# Nanobody substitutions against an NTF2 family protein from Acidimicrobiia

Target, a nuclear transport factor 2 family protein (possibly one domain of it): MTTDTTTTTTPAVDTSVVDAYLATWNETDPAARAELIERSLGADLWYRDPMLEADGLEAYDAMIAAVQAQFPGLVMRRTSDVDAHRDLVRFTWALDAPGAEPTIAGLDVAKFDADGRLHRIIGFVGEDVPGR

Starting nanobody: QVQLVESGGGLVQPRGSLRLSCAASGFDFRLYWISWYRQAPGKEREMVSTILGDSPWTNYSDSVKGRFTISRDNAKNTVYLHMNSLKPEDTAVYYCNAFHGSDTPWGQGTQVTVSS

Predicted starting complex, target first:
């Protein structure tokens, strides 16, 4: 009953990769953001949320830069633990900005590639999106 | 074709009110961040207010917070800027902008003039 520890090993998910991805939304310096992107995202990235999309890292970086230019001062933060199984992760987030109300909340589902980077990211937006 | 048309500008007295409209065609407002910007002669275009299409989220610049209100009517595919307590400093051409990834259409602008 309690002897199943060899079959209950924690999935090999490095949550620092998820936090590096989320940090790309906060990093306004292009060189520093490029380093976060390289650390967290695979070259064949497929990103989709209700308003935005990007294929590949150059498109992703341009998307982030455009969002930051349109809405200065946005701050992304993770609001749940990273829920993981196999090579998939799920987590909730909040996006705040000066002068903006209420906070935007959402949930991402993402997939790691063989190199340990996220290469499929699917976002949902809503205040009632369940967290852990 | 995505098109944005602003209307409702005009001449108004200080402390007066005005409502601007941004009517969209060719796309669904619910998928876009819709912003009002303004540009006074010789100045850079500045953000005034933003609304996220299918969300209660709104954003206001410090210079207009408490005086301006952004709202939407999804049935009419239209965003409004309700401007109250107008000041001469609010004189500008007001532009509507839609942001959806790489697609950032702008309207032609509508002039607002607050007499000094």
């Amino acid at each position: 009953m309690t002897t199943d520890t060899t079959t209950t090993t924690t999935p090999a998910v490095d949550t620092s990769v998820v936090d590096a991805y989320l940090a790309t939304w906060n990093e306004t310096d292009p060189a520093a953001r490029a380093e976060l992107i390289e650390r967290s995202l695979g070259a064949d990235l497929w990103y989709r949320d209700p308003m935005l999309e990007a294929d590949g890292l150059e498109a992703y970086d341009a998307m982030i830069a455009a969002v930051q230019a349109q809405f200065p001062g946005l701050v992304m933060r993770r609001t749940s633990d990273v829920d993981a199984h196999r090579d998939l992760v799920r987590f909730t987030w909040a996006l705040d900005a000066p002068g903006a109300e209420p906070t935007i909340a959402g949930l991402d589902v993402a997939k790691f590639d063989a190199d340990g980077r996220l290469h499929r990211i699917i976002g949902f937006v809503g205040e009632d999106v369940p967290g852990r | 074709q995505v098109q944005l048309v602003e209307s409702g500008g005009g001449l108004v007295q200080p402390r007066g009110s005005l409502r601007l409209s941004c009517a969209a065609s060719g796309f669904d407002f619910r998928l876009y961040w819709i912003s009002w910007y303004r540009q006074a002669p010789g100045k850079e275009r500045e953000m005034v207010s933003t609304i996220l299409g299918d969300s209660p989220w709104t954003n206001y610049s410090d210079s207009v917070k408490g005086r301006f209100t952004i709202s939407r009517d999804n049935a009419k595919n239209t965003v409004y800027l309700h401007m109250n307590s107008l000041k001469p400093e609010d004189t500008a051409v007001y532009y509507c902008n839609a942001f959806h990834g790489s697609d950032t259409p702008w309207g032609q602008g509508t002039q607002v003039t607050v007499s000094s």

The target site comprised a helical stretch (Ala66, Val67, Gln70) followed by Phe71 and Pro72, a patch running from Pro50 to Glu53, and a segment from Pro98 to Ile104. The binder's CDR2 lay along that last segment, its CDR3 reached the helix and Met51, and its Ser35, Tyr37 and Asn97 hydrogen-bonded to the target's Gln70.

All structures and outcomes here came from computation, not from an assay. Numbering is sequential along each chain, and substitutions always refer to the binder.

## CDR2 and the target's Pro98 to Ile104 segment

Round 1 combined D54P and W57T in CDR2 with F99L in CDR3, and predicted binding dropped sharply. The binder's Asp54 had no stable partner, but its Trp57 had rested against target Phe71, Ala100 and Ile104, and its Phe99 against target Leu52, Ala66 and Val67. The variant could not be placed reliably, so this round alone could not show which substitution was responsible.

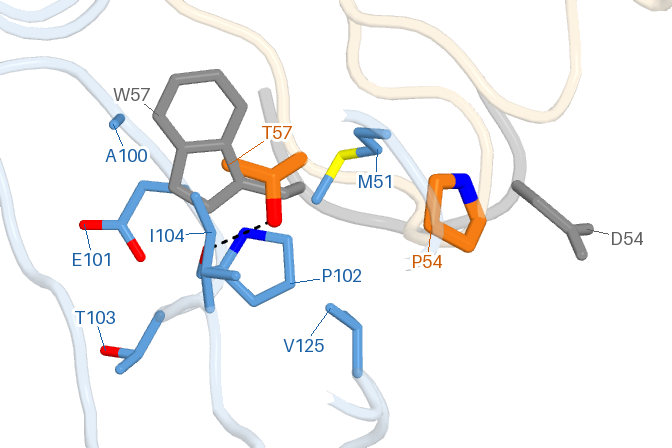
W57T and D54P near target Met51 and Ala100 to Ile104, with old side chains gray, new ones orange and target residues blue. These views use one predicted model apiece and draw its polar contacts as dashes; only those that persist from model to model count as bonds in the text.

The round 2 variant, with L52F, W57T and F99I, was predicted to be far less able to bind. The binder's Leu52, in CDR2, had nestled against target Met51 and Ile104. Phenylalanine there might have crowded them, but three hydrophobic contact residues changed at once and no trustworthy pose emerged.

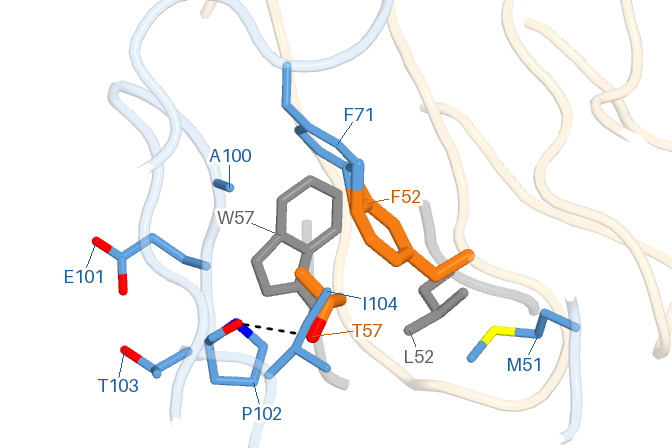
W57T and L52F with target Met51, Phe71 and Ala100 to Ile104.

Carrying L31R, W57F and N59D in round 3, the binder formed a much weaker modelled interaction than the running best. Its Leu31, in CDR1, had only grazed target Pro50 and Met51, while its Asn59, in CDR2, lay against target Ala100. Aspartate may suit that loop poorly, since it brings a charge and cannot donate hydrogen bonds to backbone carbonyls. With the placement uncertain, that remained a guess.

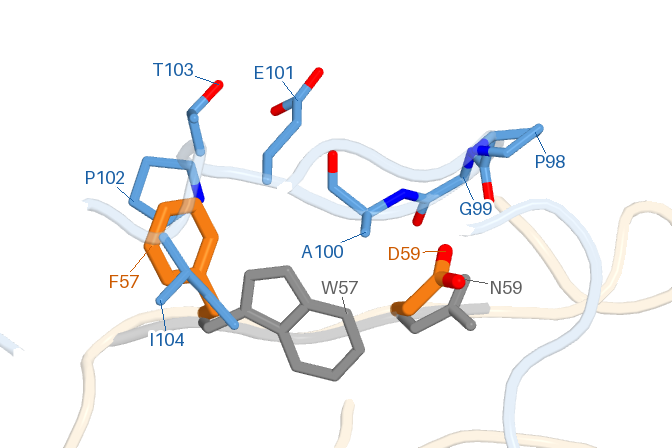
W57F and N59D, overlaid on the earlier design's pose, beside target Pro98 to Ile104.

## The target's helix and Phe71

Round 4 brought S35D, T50Y and N97V, and the computed effect was strongly unfavorable. The binder's Ser35 (CDR1) and Asn97 (CDR3) had both hydrogen-bonded to target Gln70, and its Thr50 (CDR2) touched target Phe71. No dependable pose was found. A buried charge, a bulky ring and a lost polar group were all possible costs.

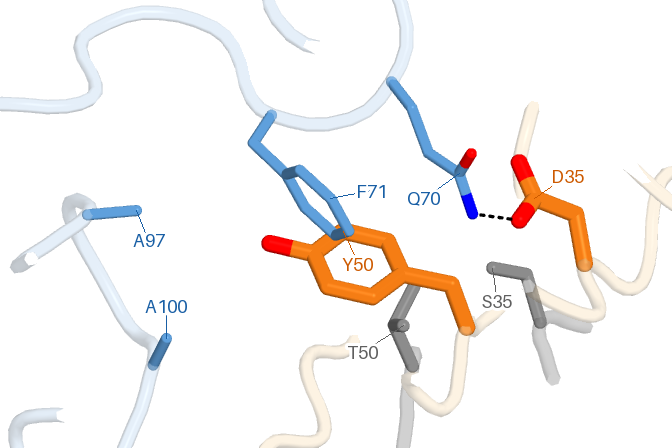
T50Y and S35D near target Gln70, Phe71, Ala97 and Ala100.

Judged against the running best, F99V in round 5 conferred diminished predicted binding. The binder's Phe99 had spanned target Leu52, Ala66 and Val67, and the valine variant had no clear placement. Valine is hydrophobic but short and branched close to the backbone, so it probably could not reach across that patch.

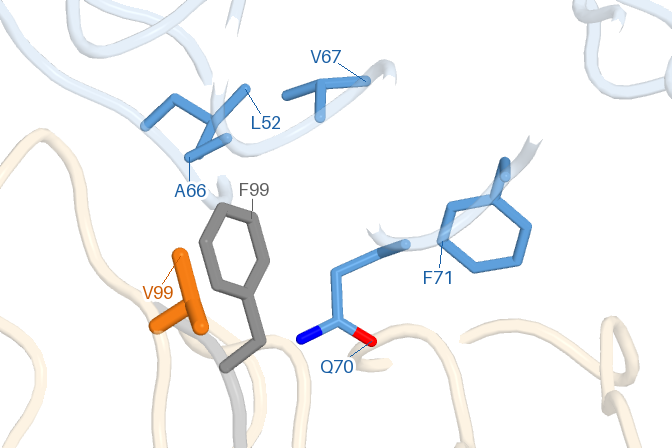
F99V facing target Leu52, Ala66, Val67, Gln70 and Phe71.

Round 6 examined N59D, F99I and G101N, which greatly reduced modelled binding. The binder's Gly101, in CDR3, had only brushed target Leu52, so its replacement might have affected loop shape more than contact. The other two substitutions had each appeared in an earlier losing combination, but neither was isolated, and the pose was again unresolved.

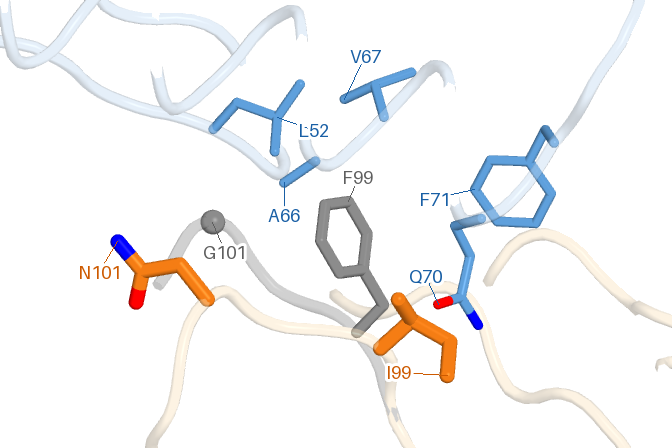
F99I and G101N, overlaid on the earlier design's pose, with target Leu52, Ala66, Val67 and Gln70.

With W33T, L52V and N97Y in round 7, predicted binding fell steeply. The binder's Trp33, in CDR1, had leaned on target Phe71. The set shrank both that residue and the binder's Leu52, while putting a large ring beside target Gln70. No reliable complex was available to separate these effects.

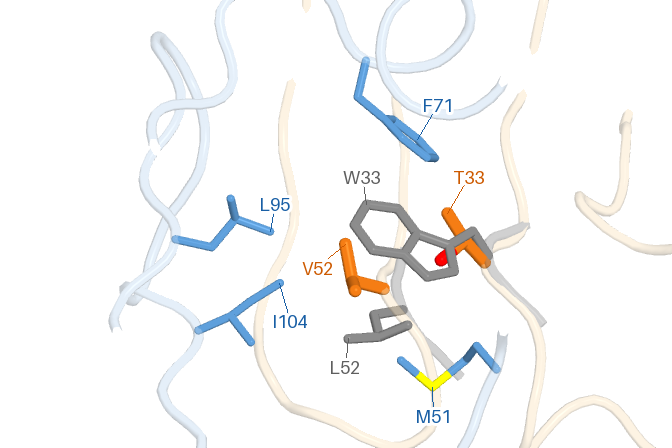
W33T and L52V, overlaid on the earlier design's pose, near target Met51, Phe71 and Ile104.

## The Pro102 backbone and neighboring contacts

The round 8 variant, with L31S, W57T and F99L, was predicted to be far better able to bind. The binder's Ser31 only skimmed the target, as leucine had. Its Thr57 kept contact with target Phe71 and Ile104, exchanged Ala100 for Glu101 and Pro102, and hydrogen-bonded to the Pro102 backbone. Its Leu99 retained phenylalanine's partners and added target Gln70, against which the binder's Ser35, Tyr37 and Met47 also settled. The binder's His100 lost its packing with target Met51.

A small hydroxyl side chain plausibly suited the exposed backbone, and leucine apparently had the reach that valine lacked. No single substitution could be credited, and all three were carried forward. W57T and F99L had both been in round 1, which cast suspicion on D54P.

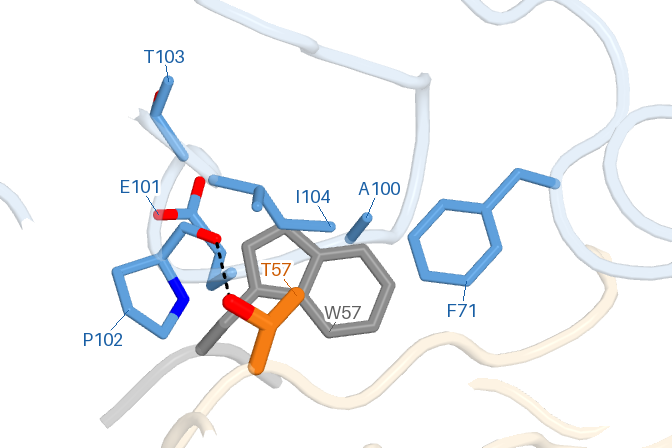
W57T against target Phe71 and Ala100 to Ile104.

Carrying Y32W, N59S and H100R in round 9, the binder had a weaker predicted interaction than the running best. In CDR1, Trp32 lost tyrosine's faint touch on target Met51. The binder's Asn59 had by then bridged the backbones of target Gln70 and Ala100, whereas serine reached only Gln70. In CDR3, Arg100 kept the backbone pairing with target Glu53 but lost histidine's other hydrogen bonds, to Glu53 and the Met51 backbone. Those losses probably mattered, and opposite charges did not guarantee a salt bridge.

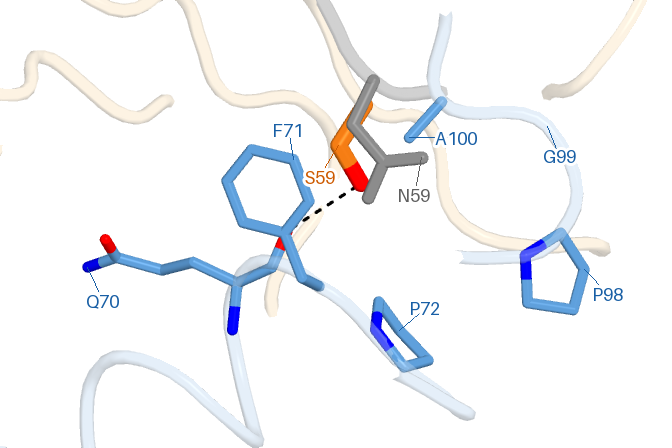
N59S between target Gln70 to Pro72 and Pro98 to Ala100.

## The target's Pro50 to Glu53 patch

Round 10 tested D54P alone, and the computed effect was highly unfavorable. In the running best, the binder's Asp54 lay against target Pro50 and Met51, and the proline variant could not be positioned with confidence. Proline restricts backbone angles and removes an amide hydrogen, so it may have distorted the CDR2 turn. That could also account for round 1.

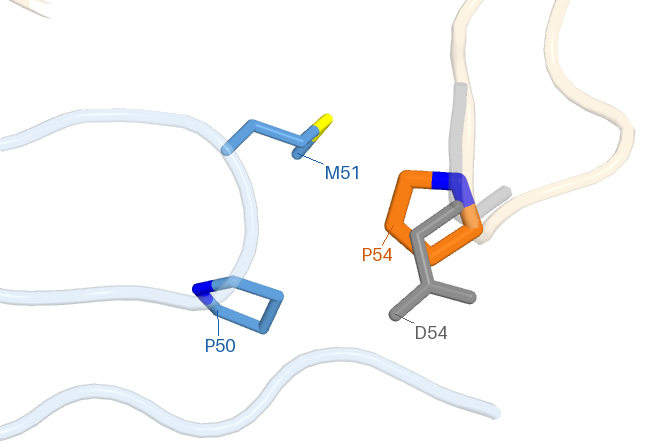
D54P beside target Pro50 and Met51.

Relative to the running best, D28T, W33I and S55G in round 11 conferred improved predicted binding. Binder position 28, in CDR1, had no lasting contact either way, and Gly55, in CDR2, gave up a marginal one with target Val125. The binder's Ile33 held target Met51 and Leu52 but released Val67 and Phe71. Its Thr50 gained a hydrogen bond to the target's Gln70 backbone, while its Tyr37, Thr57 and Lys65 each shed a contact.

A smaller hydrophobe may have allowed closer seating, or glycine may have eased the turn, but the contacts did not settle it. All three were kept.

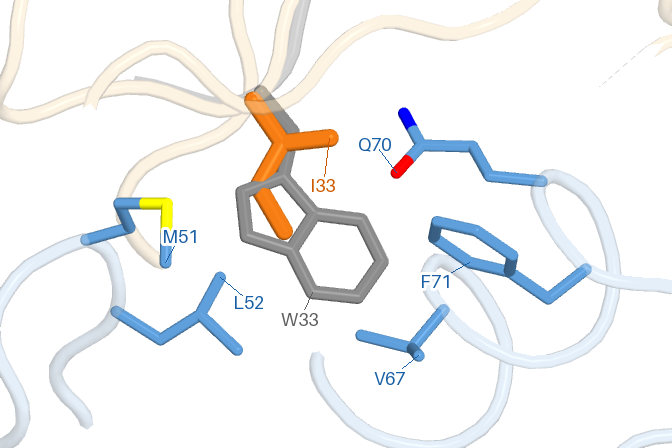
W33I with target Met51, Leu52, Val67, Gln70 and Phe71.

Round 12 examined H100V, and modelled binding was diminished by it. The binder's His100 had hydrogen-bonded to the target's Met51 backbone and to Glu53, including a backbone-to-backbone link. Valine kept no persistent contact. Together with the arginine variant, this suggested that histidine's particular reach and hydrogen-bonding geometry suited this edge.

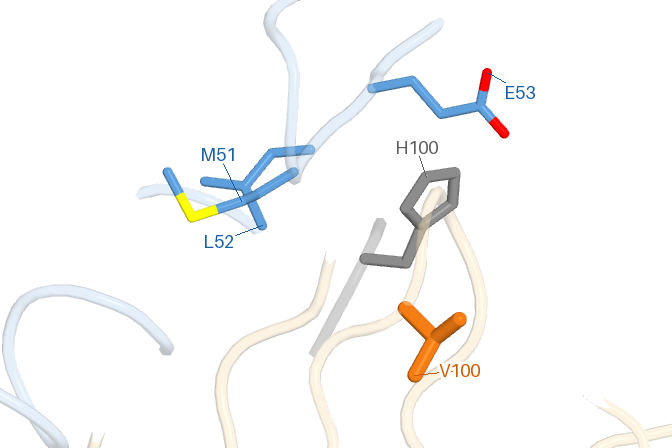
H100V next to target Met51, Leu52 and Glu53.

Given R30Y, L52A and S102I in round 13, predicted binding dropped a long way. In CDR1, Tyr30 lost arginine's light touch on target Met51. In CDR3, Ile102 kept serine's contact with target Ala59 and added Ala62. The binder's Ala52 hardly reached target Met51 and Ile104, and its Tyr60 lost a backbone bond to target Gly99. A gap where leucine had been was a plausible cause, though not an isolated one.

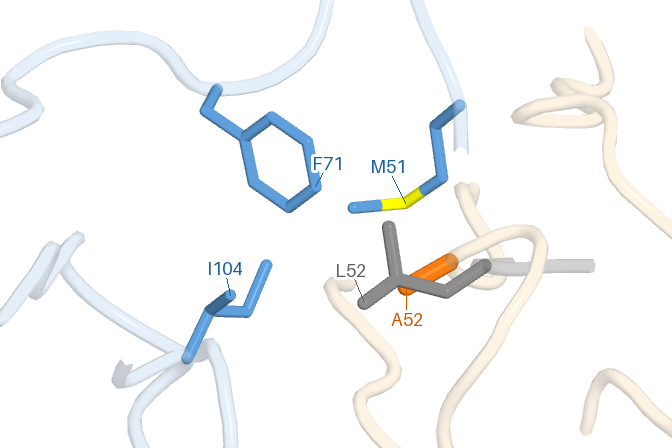
L52A near target Met51, Phe71 and Ile104.

## CDR3 and its surroundings

The round 14 variant, with P56L, L99E and G101A, was expected to be much less able to bind. The binder's Pro56, in CDR2, had sat against target Pro102, and its Gly101 had lightly touched target Glu53. Glutamate at 99 would bring a charge to the greasy patch of target Leu52, Ala66 and Val67. That seemed the likeliest problem, but no credible pose supported or excluded it.

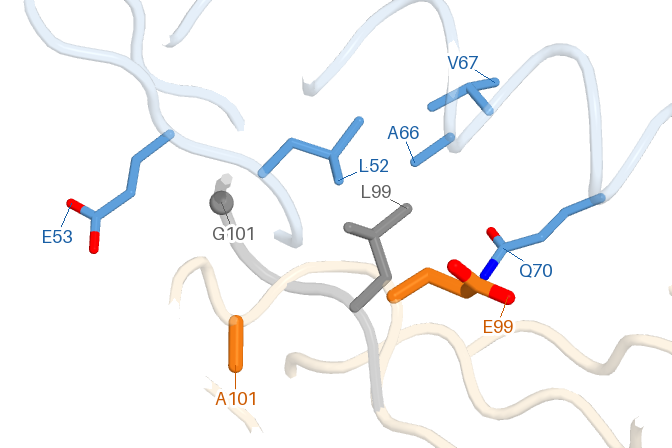
L99E and G101A, overlaid on the earlier design's pose, with target Leu52, Glu53, Ala66, Val67 and Gln70.

Carrying T104N in round 15, the binder formed a stronger predicted interaction than the running best. Neither residue at this CDR3 position made steady contact with the target, and the binder's Asn97 lost its hydrogen bond to target Gln70. The contacts did not explain the gain. The substitution was kept.

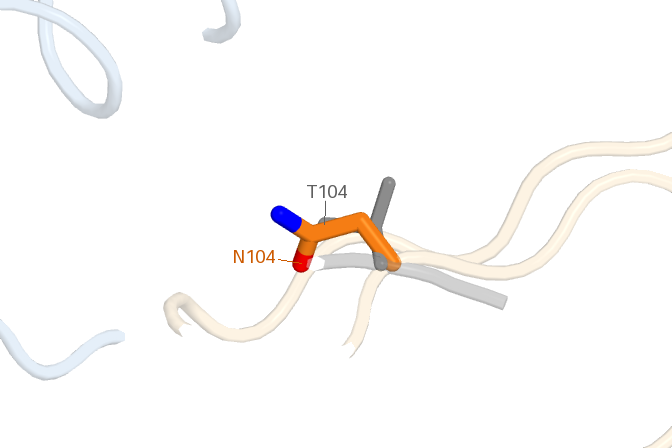
T104N, with no target residue near enough to be drawn.

## What this target wants

The best design came from round 15 and carried D28T, L31S, W33I, S55G, W57T, F99L and T104N. It had a confidently modelled interface and was predicted to bind far better than the start.

Final sequence: QVQLVESGGGLVQPRGSLRLSCAASGFTFRSYIISWYRQAPGKEREMVSTILGDGPTTNYSDSVKGRFTISRDNAKNTVYLHMNSLKPEDTAVYYCNALHGSDNPWGQGTQVTVSS

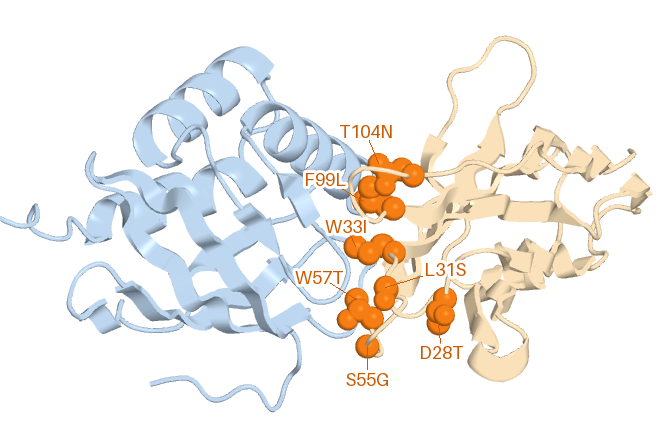
The whole final complex, with the target pale blue, the binder pale orange and side chains that differ from the start as orange spheres.

The predictions favored medium-sized aliphatic side chains on the target's hydrophobic patches: binder Leu99 on Leu52, Ala66 and Val67, binder Leu52 on Met51 and Ile104, and binder Ile33 on Met51 and Leu52. They also favored well-placed hydrogen bonds. Binder Thr57, Thr58, Asn59 and Tyr60 followed the target backbone from Gly99 to Pro102, binder Ser35 and Thr50 held target Gln70, and binder His100 engaged target Met51 and Glu53.

The clearest things to avoid, each predicted to hurt on its own, were proline at binder position 54 and valine at 99 or 100. Acidic residues at 35, 59 or 99, and other side chains at 52, appeared only in losing combinations, so the predictions argued against them less firmly.